Substitutions in a minibinder against phosphatidylinositol 3-kinase regulatory subunit beta

The target was human phosphatidylinositol 3-kinase regulatory subunit beta.

Target sequence: GPLGSMAGPEGFQYRALYPFRRERPEDLELLPGDVLVVSRAALQALGVAEGGERCPQSVGWMPGLNERTRQRGDFPGTYVEFLGPVALAR

Starting binder sequence: MSEEMKEVIERIEERIERIEEYKKEIAEDLEALAKEVLEKAENGEMSEETIAELLDKLVDINNKIAHMEKDEQQIGEDLAEYRRLLEEQ

Backbone model:
Amino acid sequence: GPLGSMAGPEGFQYRALYPFRRERPEDLELLPGDVLVVSRAALQALGVAEGGERCPQSVGWMPGLNERTRQRGDFPGTYVEFLGPVALAR
Amino acid sequence: MSEEMKEVIERIEERIERIEEYKKEIAEDLEALAKEVLEKAENGEMSEETIAELLDKLVDINNKIAHMEKDEQQIGEDLAEYRRLLEEQ
């Protein structure tokens, strides 16, 4: 079948700066140093223009994956710093 | 007004109520934390364990602030949806 331009998600990595505790079912728990992955598709759904991923505090809340726990959920962008694109996006 | 538009308004109202509840809780928590910090500092009771406990309370307050900010972000999205529904009339 066709292998169009949407092969595999391109994503961006962030590092948690502060602890974030789960209070709602959709919350993604963070410990300082955790690496979060947010897909390009998720940022596009939030209306974030190309390059805006570098400023998570301006994006606000994002859905993502915590690489340590393999858990998915929503987390505040004000709690993280931008690391860069995932290796697959290169 | 359509049923969809009424539902958007109801969601916004619910988010505003939750924001007001968070504001009350945050104000109370900050007042209590400030009093405890002042008392511990004045009494020379600022051990590493005490500082960690105080910071833990601050983490909880920051969690409430983060959720209030999420509700604000979602209200912005709800307003955009309301405007789209208005244009469909």

All structures, and all judgments of whether binding rose, fell or held steady, were computed rather than measured.

1. The first mutant was N63K/D71R, with both substitutions in the binder's second helix. N63 had rested against target F20 and hydrogen-bonded to the backbone of target R21, while D71 had formed a salt bridge with target R24. The predicted effect on binding was a large reduction relative to the starting design, which remained the parent sequence, the best so far. No reliable bound arrangement emerged. Both new side chains were positive, and repulsion from the target's arginines was a plausible cause.

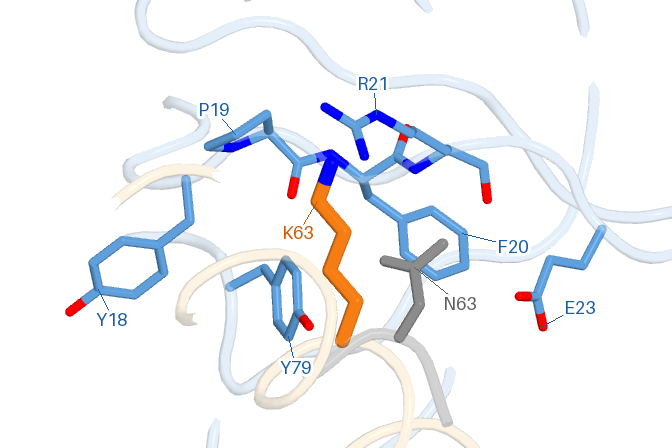
N63K overlaid on the parent pose near target F20, R21 and E23, with the old side chain gray, the new one orange and target residues blue. These views use one predicted model apiece and draw its polar contacts as dashes; some don't hold up in repeat predictions, and the text doesn't count them.

2. N62V/A66S also lay in the second helix. N62 had made a backbone hydrogen bond with target Y79, and A66 had made one with target W61 while nestling against P76 and Y79. The mutant's predicted binding fell far short of the parent's, and it was discarded. V62 leaned on Y79 without the hydrogen bond. S66 kept the W61 and P76 contacts but now hydrogen-bonded to Y79. A hydroxyl may have been costly to bury among these rings, although the valine could also have been responsible.

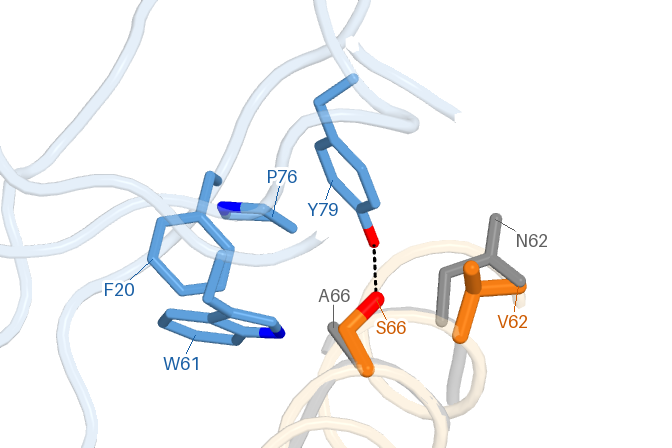
N62V/A66S with target F20, W61, P76 and Y79.

3. N63Q/H67M altered neighboring turns of that helix. N63 had touched target F20 and the R21 backbone. H67 had lain against target F20, E23, R24, D27 and W61, hydrogen-bonding to both acids. With this pair present, the binder's hold was predicted to tighten, and the mutant became the parent sequence. Q63 kept the earlier contacts, packed on R21, and added a hydrogen bond to E23 and a backbone one to Y79. M67 gave up the hydrogen bonds but still fitted against F20, E23, R24 and W61. Binder K70 gained a salt bridge to target D27, while binder D56 lost its bridge to R21. Glutamine's reach and methionine's flexible, nonpolar chain both probably suited the site, but their contributions could not be separated.

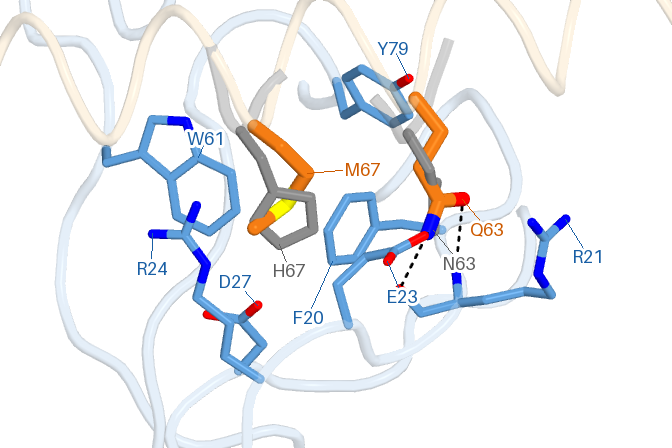
N63Q/H67M with target F20, R21, E23, R24, D27, W61 and Y79.

4. In M46L/V59M, binder M46 sat in a loop with no lasting target contact, and binder V59, in the second helix, had touched target P19. The prediction flagged a gain in affinity, and both substitutions were carried into the parent sequence. L46 stayed clear of the target, whereas M59 lay against target Y18 and Y79, and binder A66 lost its contact with Y79. Methionine's reach toward the aromatic rings was the likelier explanation, though an indirect effect of the loop change was not excluded.

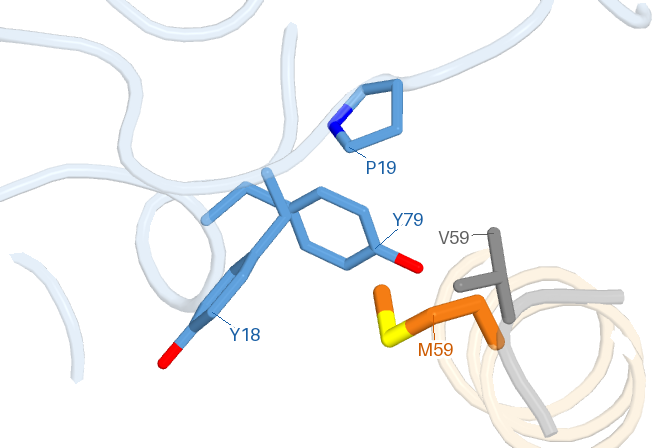
V59M with target Y18, P19 and Y79.

5. Y22W/Q74D changed both helices. Y22, in the first, had hydrogen-bonded to target R24, which binder Q74, in the second, had only grazed. When the pair was introduced, the computed verdict was impaired binding, so the parent stood. W22 merely brushed R24, and the new aspartate made no stable contact. Binder M59 also slipped off target Y79, and Q63 stopped packing on E23. Tryptophan lacks the hydroxyl with which tyrosine can accept a hydrogen bond from arginine, and this may have mattered.

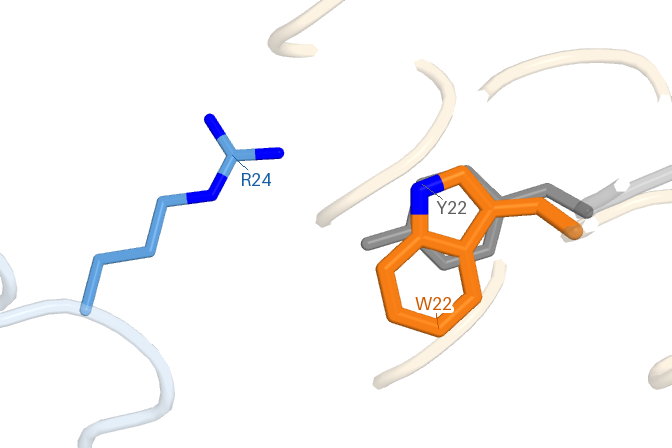
Y22W beside target R24.

6. Y22R/D71E replaced two binder residues that had held target R24, Y22 by a hydrogen bond and D71 by a salt bridge. The modelled effect was a reduction in binding, and neither substitution was kept. E71 preserved the bridge, but R22 placed a positive charge beside R24. Elsewhere, binder K70 lost its bridge to target D74, and M59 left Y79. Exchanging a hydrogen bond for repulsion seemed the more probable cause.

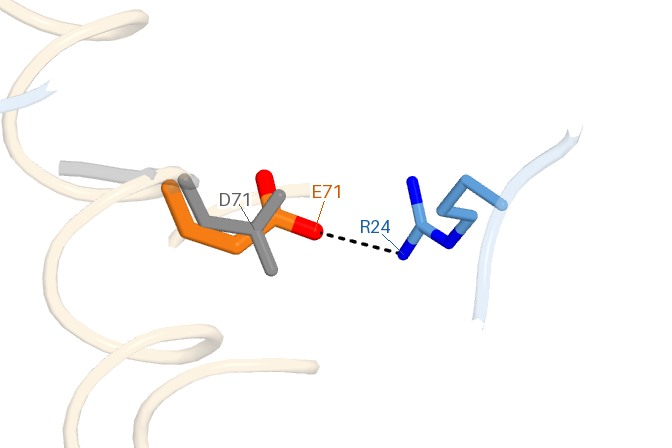
D71E beside target R24.

7. M67I/E69Q lay in the second helix, where M67 had contacted target F20, E23, R24 and W61, and E69 had only skimmed W61 and T78. The mutant's predicted binding roughly paralleled the parent's, and the parent was retained. I67 touched F20 and E23 but no longer R24 or W61, while Q69 remained peripheral. Binder M59 lost Y79, yet K70 no longer sat close to the like-charged R24. Position 67 apparently tolerated another sizeable nonpolar residue, though offsetting effects were possible.

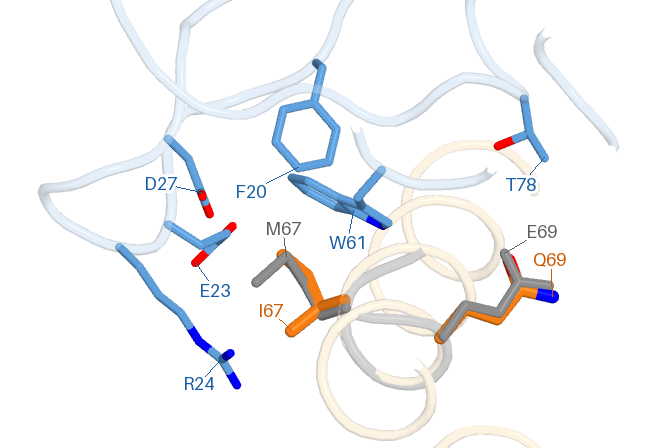
M67I/E69Q with target F20, E23, R24, D27, W61 and T78.

8. Y22F/K70L removed the hydroxyl from Y22, the hydrogen-bond partner of target R24, and the charge from K70. That second-helix lysine had bridged to target E26, D27 and D74 and lain along W61, though close to R24. With these substitutions, the hold was expected to loosen greatly, and the parent stayed. The complex could not be modelled with confidence. Leucine could offer nothing to the cluster of acids, which probably compounded the loss of the tyrosine hydroxyl.

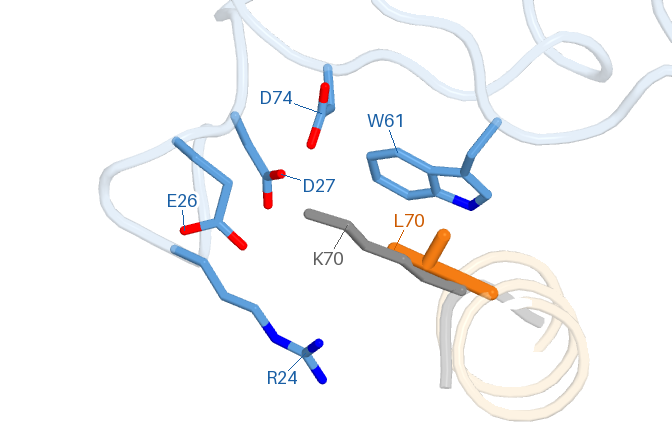
K70L overlaid on the parent pose, with target R24, E26, D27, W61 and D74.

9. M67H/K70F restored histidine where M67 had rested on target F20, E23, R24 and W61, and replaced the lysine that had paired with the target's acids. A loss of affinity was predicted, and the mutant was set aside. H67 kept methionine's partners and hydrogen-bonded to D27. F70 lay on W61 and D74 but formed no salt bridges. An aromatic ring seemed unable to make up for the charge, although the return to histidine may also have cost something.

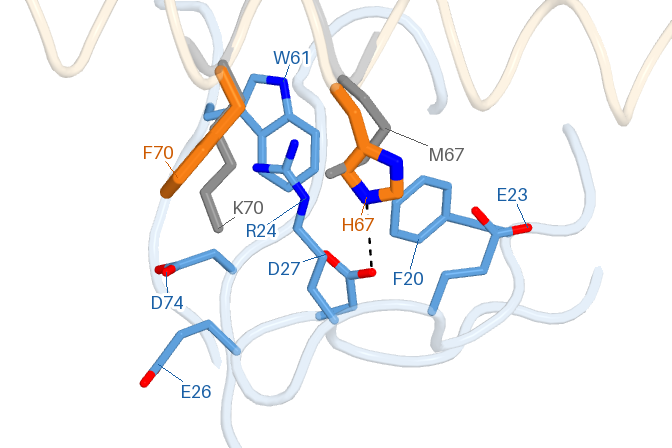
M67H/K70F with target F20, E23, R24, E26, D27, W61 and D74.

10. A66L/M67A enlarged one residue and shrank the next. A66 had touched target P76 and made a backbone hydrogen bond with W61, while M67 had covered F20, E23, R24 and W61. The computed verdict was severe impairment, leaving the parent unchanged. L66 kept alanine's contacts and reached F20 and Y79, but A67 made only a backbone hydrogen bond with R24. Binder N62 and Q63 lost their backbone bonds with Y79, although N62 bonded to it in another way, and M59 left Y18. Leucine may have wedged the helix out of position while alanine left a gap.

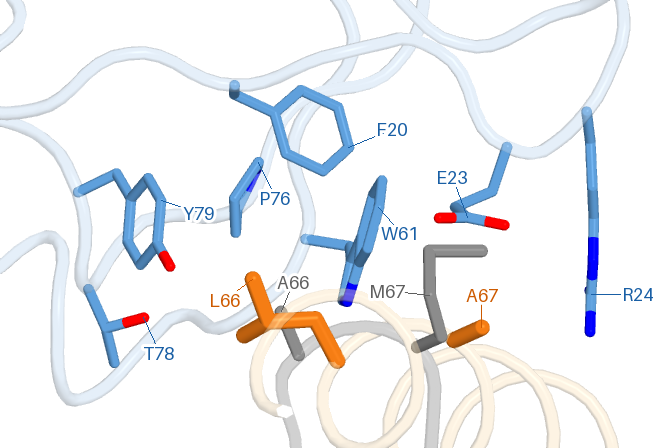
A66L/M67A with target F20, E23, R24, W61, P76, T78 and Y79.

11. D60E/A66N lengthened two second-helix side chains. D60 had formed a salt bridge with target R21, and A66 had sat against P76 and bonded to W61. The predicted effect was weaker binding, and the parent was kept. E60 maintained the bridge. N66 retained alanine's contacts, touched Y79 and hydrogen-bonded to T78, but binder N62 and Q63 again lost their backbone bonds with Y79. Every larger residue at 66 had appeared in a poorer mutant, suggesting that this position needed to stay small.

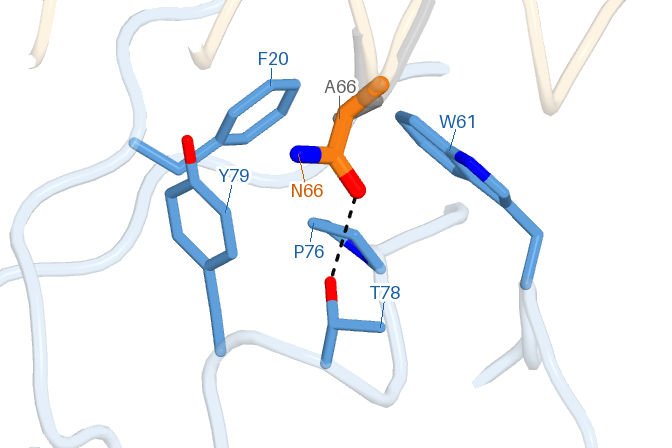
A66N with target F20, W61, P76, T78 and Y79.

12. In Q63Y/Q73D, Q63 had lain against target F20 and hydrogen-bonded with R21, E23 and Y79. Q73, farther along the helix, had rested on target W61 and bonded to its backbone. The mutant was predicted to underperform the parent by a wide margin and was dropped. No dependable docking was obtained. A rigid ring at 63 probably could not reproduce glutamine's fit, and the shorter side chain at 73 may have added to the loss.

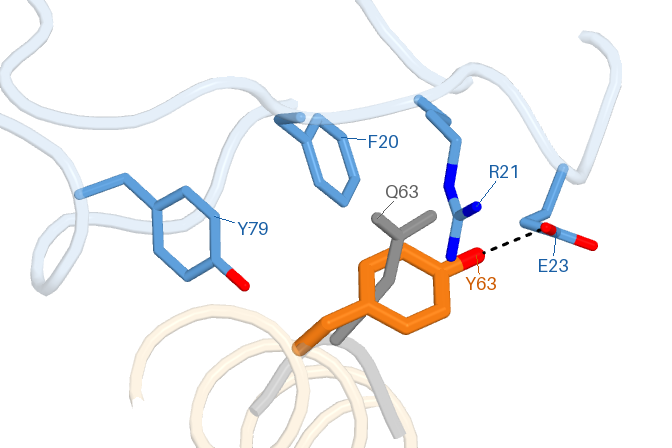
Q63Y with target F20, R21, E23 and Y79.

13. E69S/Q73D paired the same replacement of Q73, the partner of target W61, with a change to E69, which had lightly touched W61 and T78. The modelled hold loosened, and the parent stood. S69 only grazed W61. D73 still bonded to the W61 backbone but no longer packed on that residue, and binder K70 stopped packing on target D74. Aspartate was probably too short to do both of glutamine's jobs. This milder outcome also suggested that Q63Y had contributed substantially to the previous result.

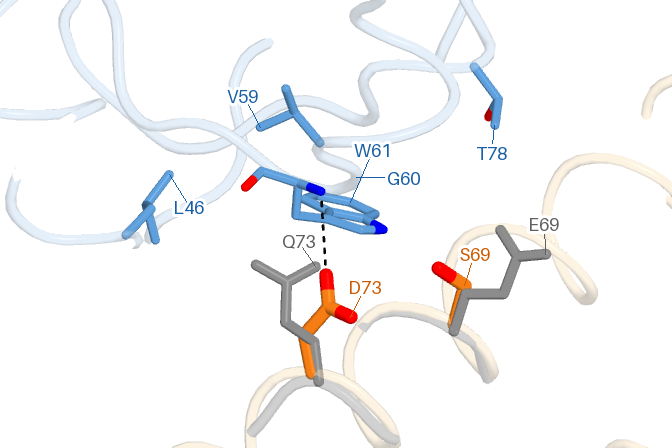
E69S/Q73D with target V59, G60, W61 and T78.

14. Q73I/Q74R replaced adjacent binder glutamines, the first engaged with target W61 and the second just within reach of R24. The prediction flagged a large loss of affinity, and neither substitution was adopted. The binder found no convincing placement. Isoleucine's side chain could not hydrogen-bond to the W61 backbone, and the new arginine may have been repelled by R24.

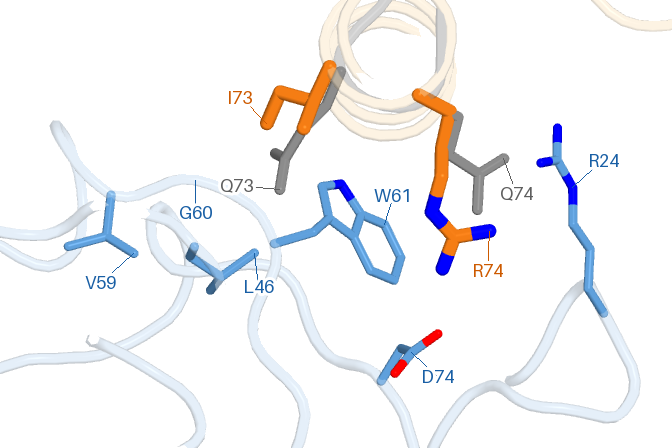
Q73I/Q74R overlaid on the parent pose, with target R24, G60, W61 and D74.

15. R18Q/K70N neutralized two positive residues. R18, in the first helix, had sat near the like-charged target R24, and K70 had bridged to target E26, D27 and D74. Binding was predicted to be greatly impaired, so the parent remained. The bound geometry was too uncertain to interpret. Removing R18 should, if anything, have eased repulsion, which pointed to the short, uncharged asparagine at 70 as the likelier cause.

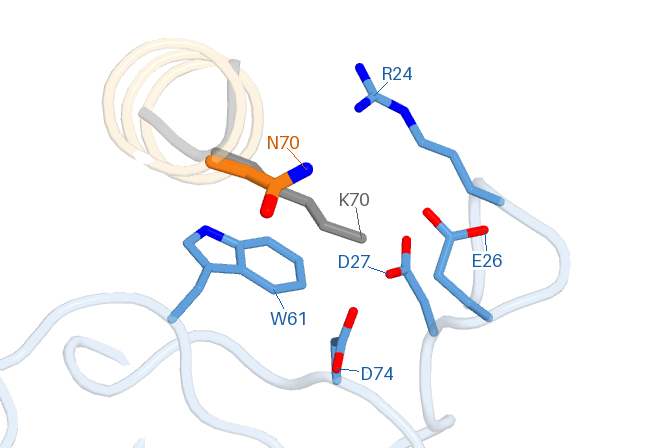
K70N overlaid on the parent pose, with target R24, E26, D27, W61 and D74.

16. Q63I/M67Q made position 63 nonpolar and position 67 polar. Q63 had hydrogen-bonded with target R21, E23 and Y79, and M67 had lain against F20, E23, R24 and W61. The computed effect was a large reduction in binding, and the parent was kept. I63 touched F20, R21 and E23 but made no hydrogen bonds. Q67 bonded to R24 and D27 yet left F20, and binder M59 traded target Y79 for P19. The site seemed to prefer the polar residue at 63 and the nonpolar one at 67.

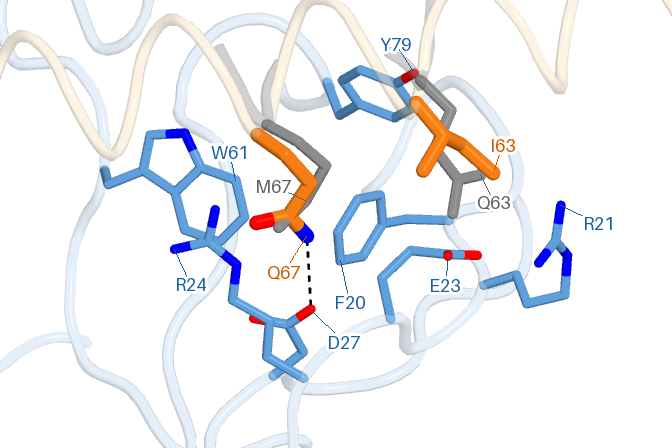
Q63I/M67Q with target F20, R21, E23, R24, D27, W61 and Y79.

The best design overall was mutant 4, which carried M46L/V59M/N63Q/H67M. It had a confidently modelled interface and was predicted to bind better than the starting design.

Final binder sequence: MSEEMKEVIERIEERIERIEEYKKEIAEDLEALAKEVLEKAENGELSEETIAELLDKLMDINQKIAMMEKDEQQIGEDLAEYRRLLEEQ

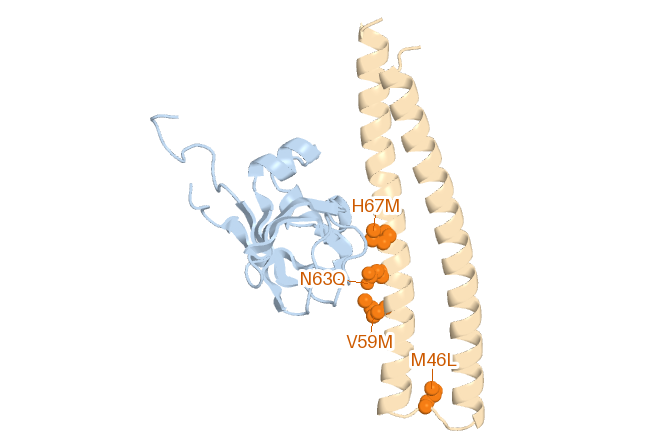
The final complex, with the target pale blue, the binder pale orange and side chains that differ from the start shown as orange spheres.

Because substitutions came in pairs, the preferences at individual positions remained inferences. The predictions favored an interface carried mainly by the binder's second helix. Its nonpolar contacts came from methionine at 59 against target Y18 and Y79, a small alanine at 66 beside P76, and methionine at 67 against F20 and W61, with isoleucine apparently tolerated at 67. Its polar contacts came from N62 with target Y79, glutamine at 63 with R21, E23 and Y79, and glutamine at 73 with W61. Charges were best matched by lysine at 70 facing target E26, D27 and D74, and acids at 60 and 71 facing R21 and R24, with Y22 from the first helix also bonding to R24.

The predictions disfavored adding positive charge near the target's arginines, removing the charge at 70, enlarging 66, placing a tiny or polar residue at 67, and giving up tyrosine at 22 or glutamine at 63 or 73.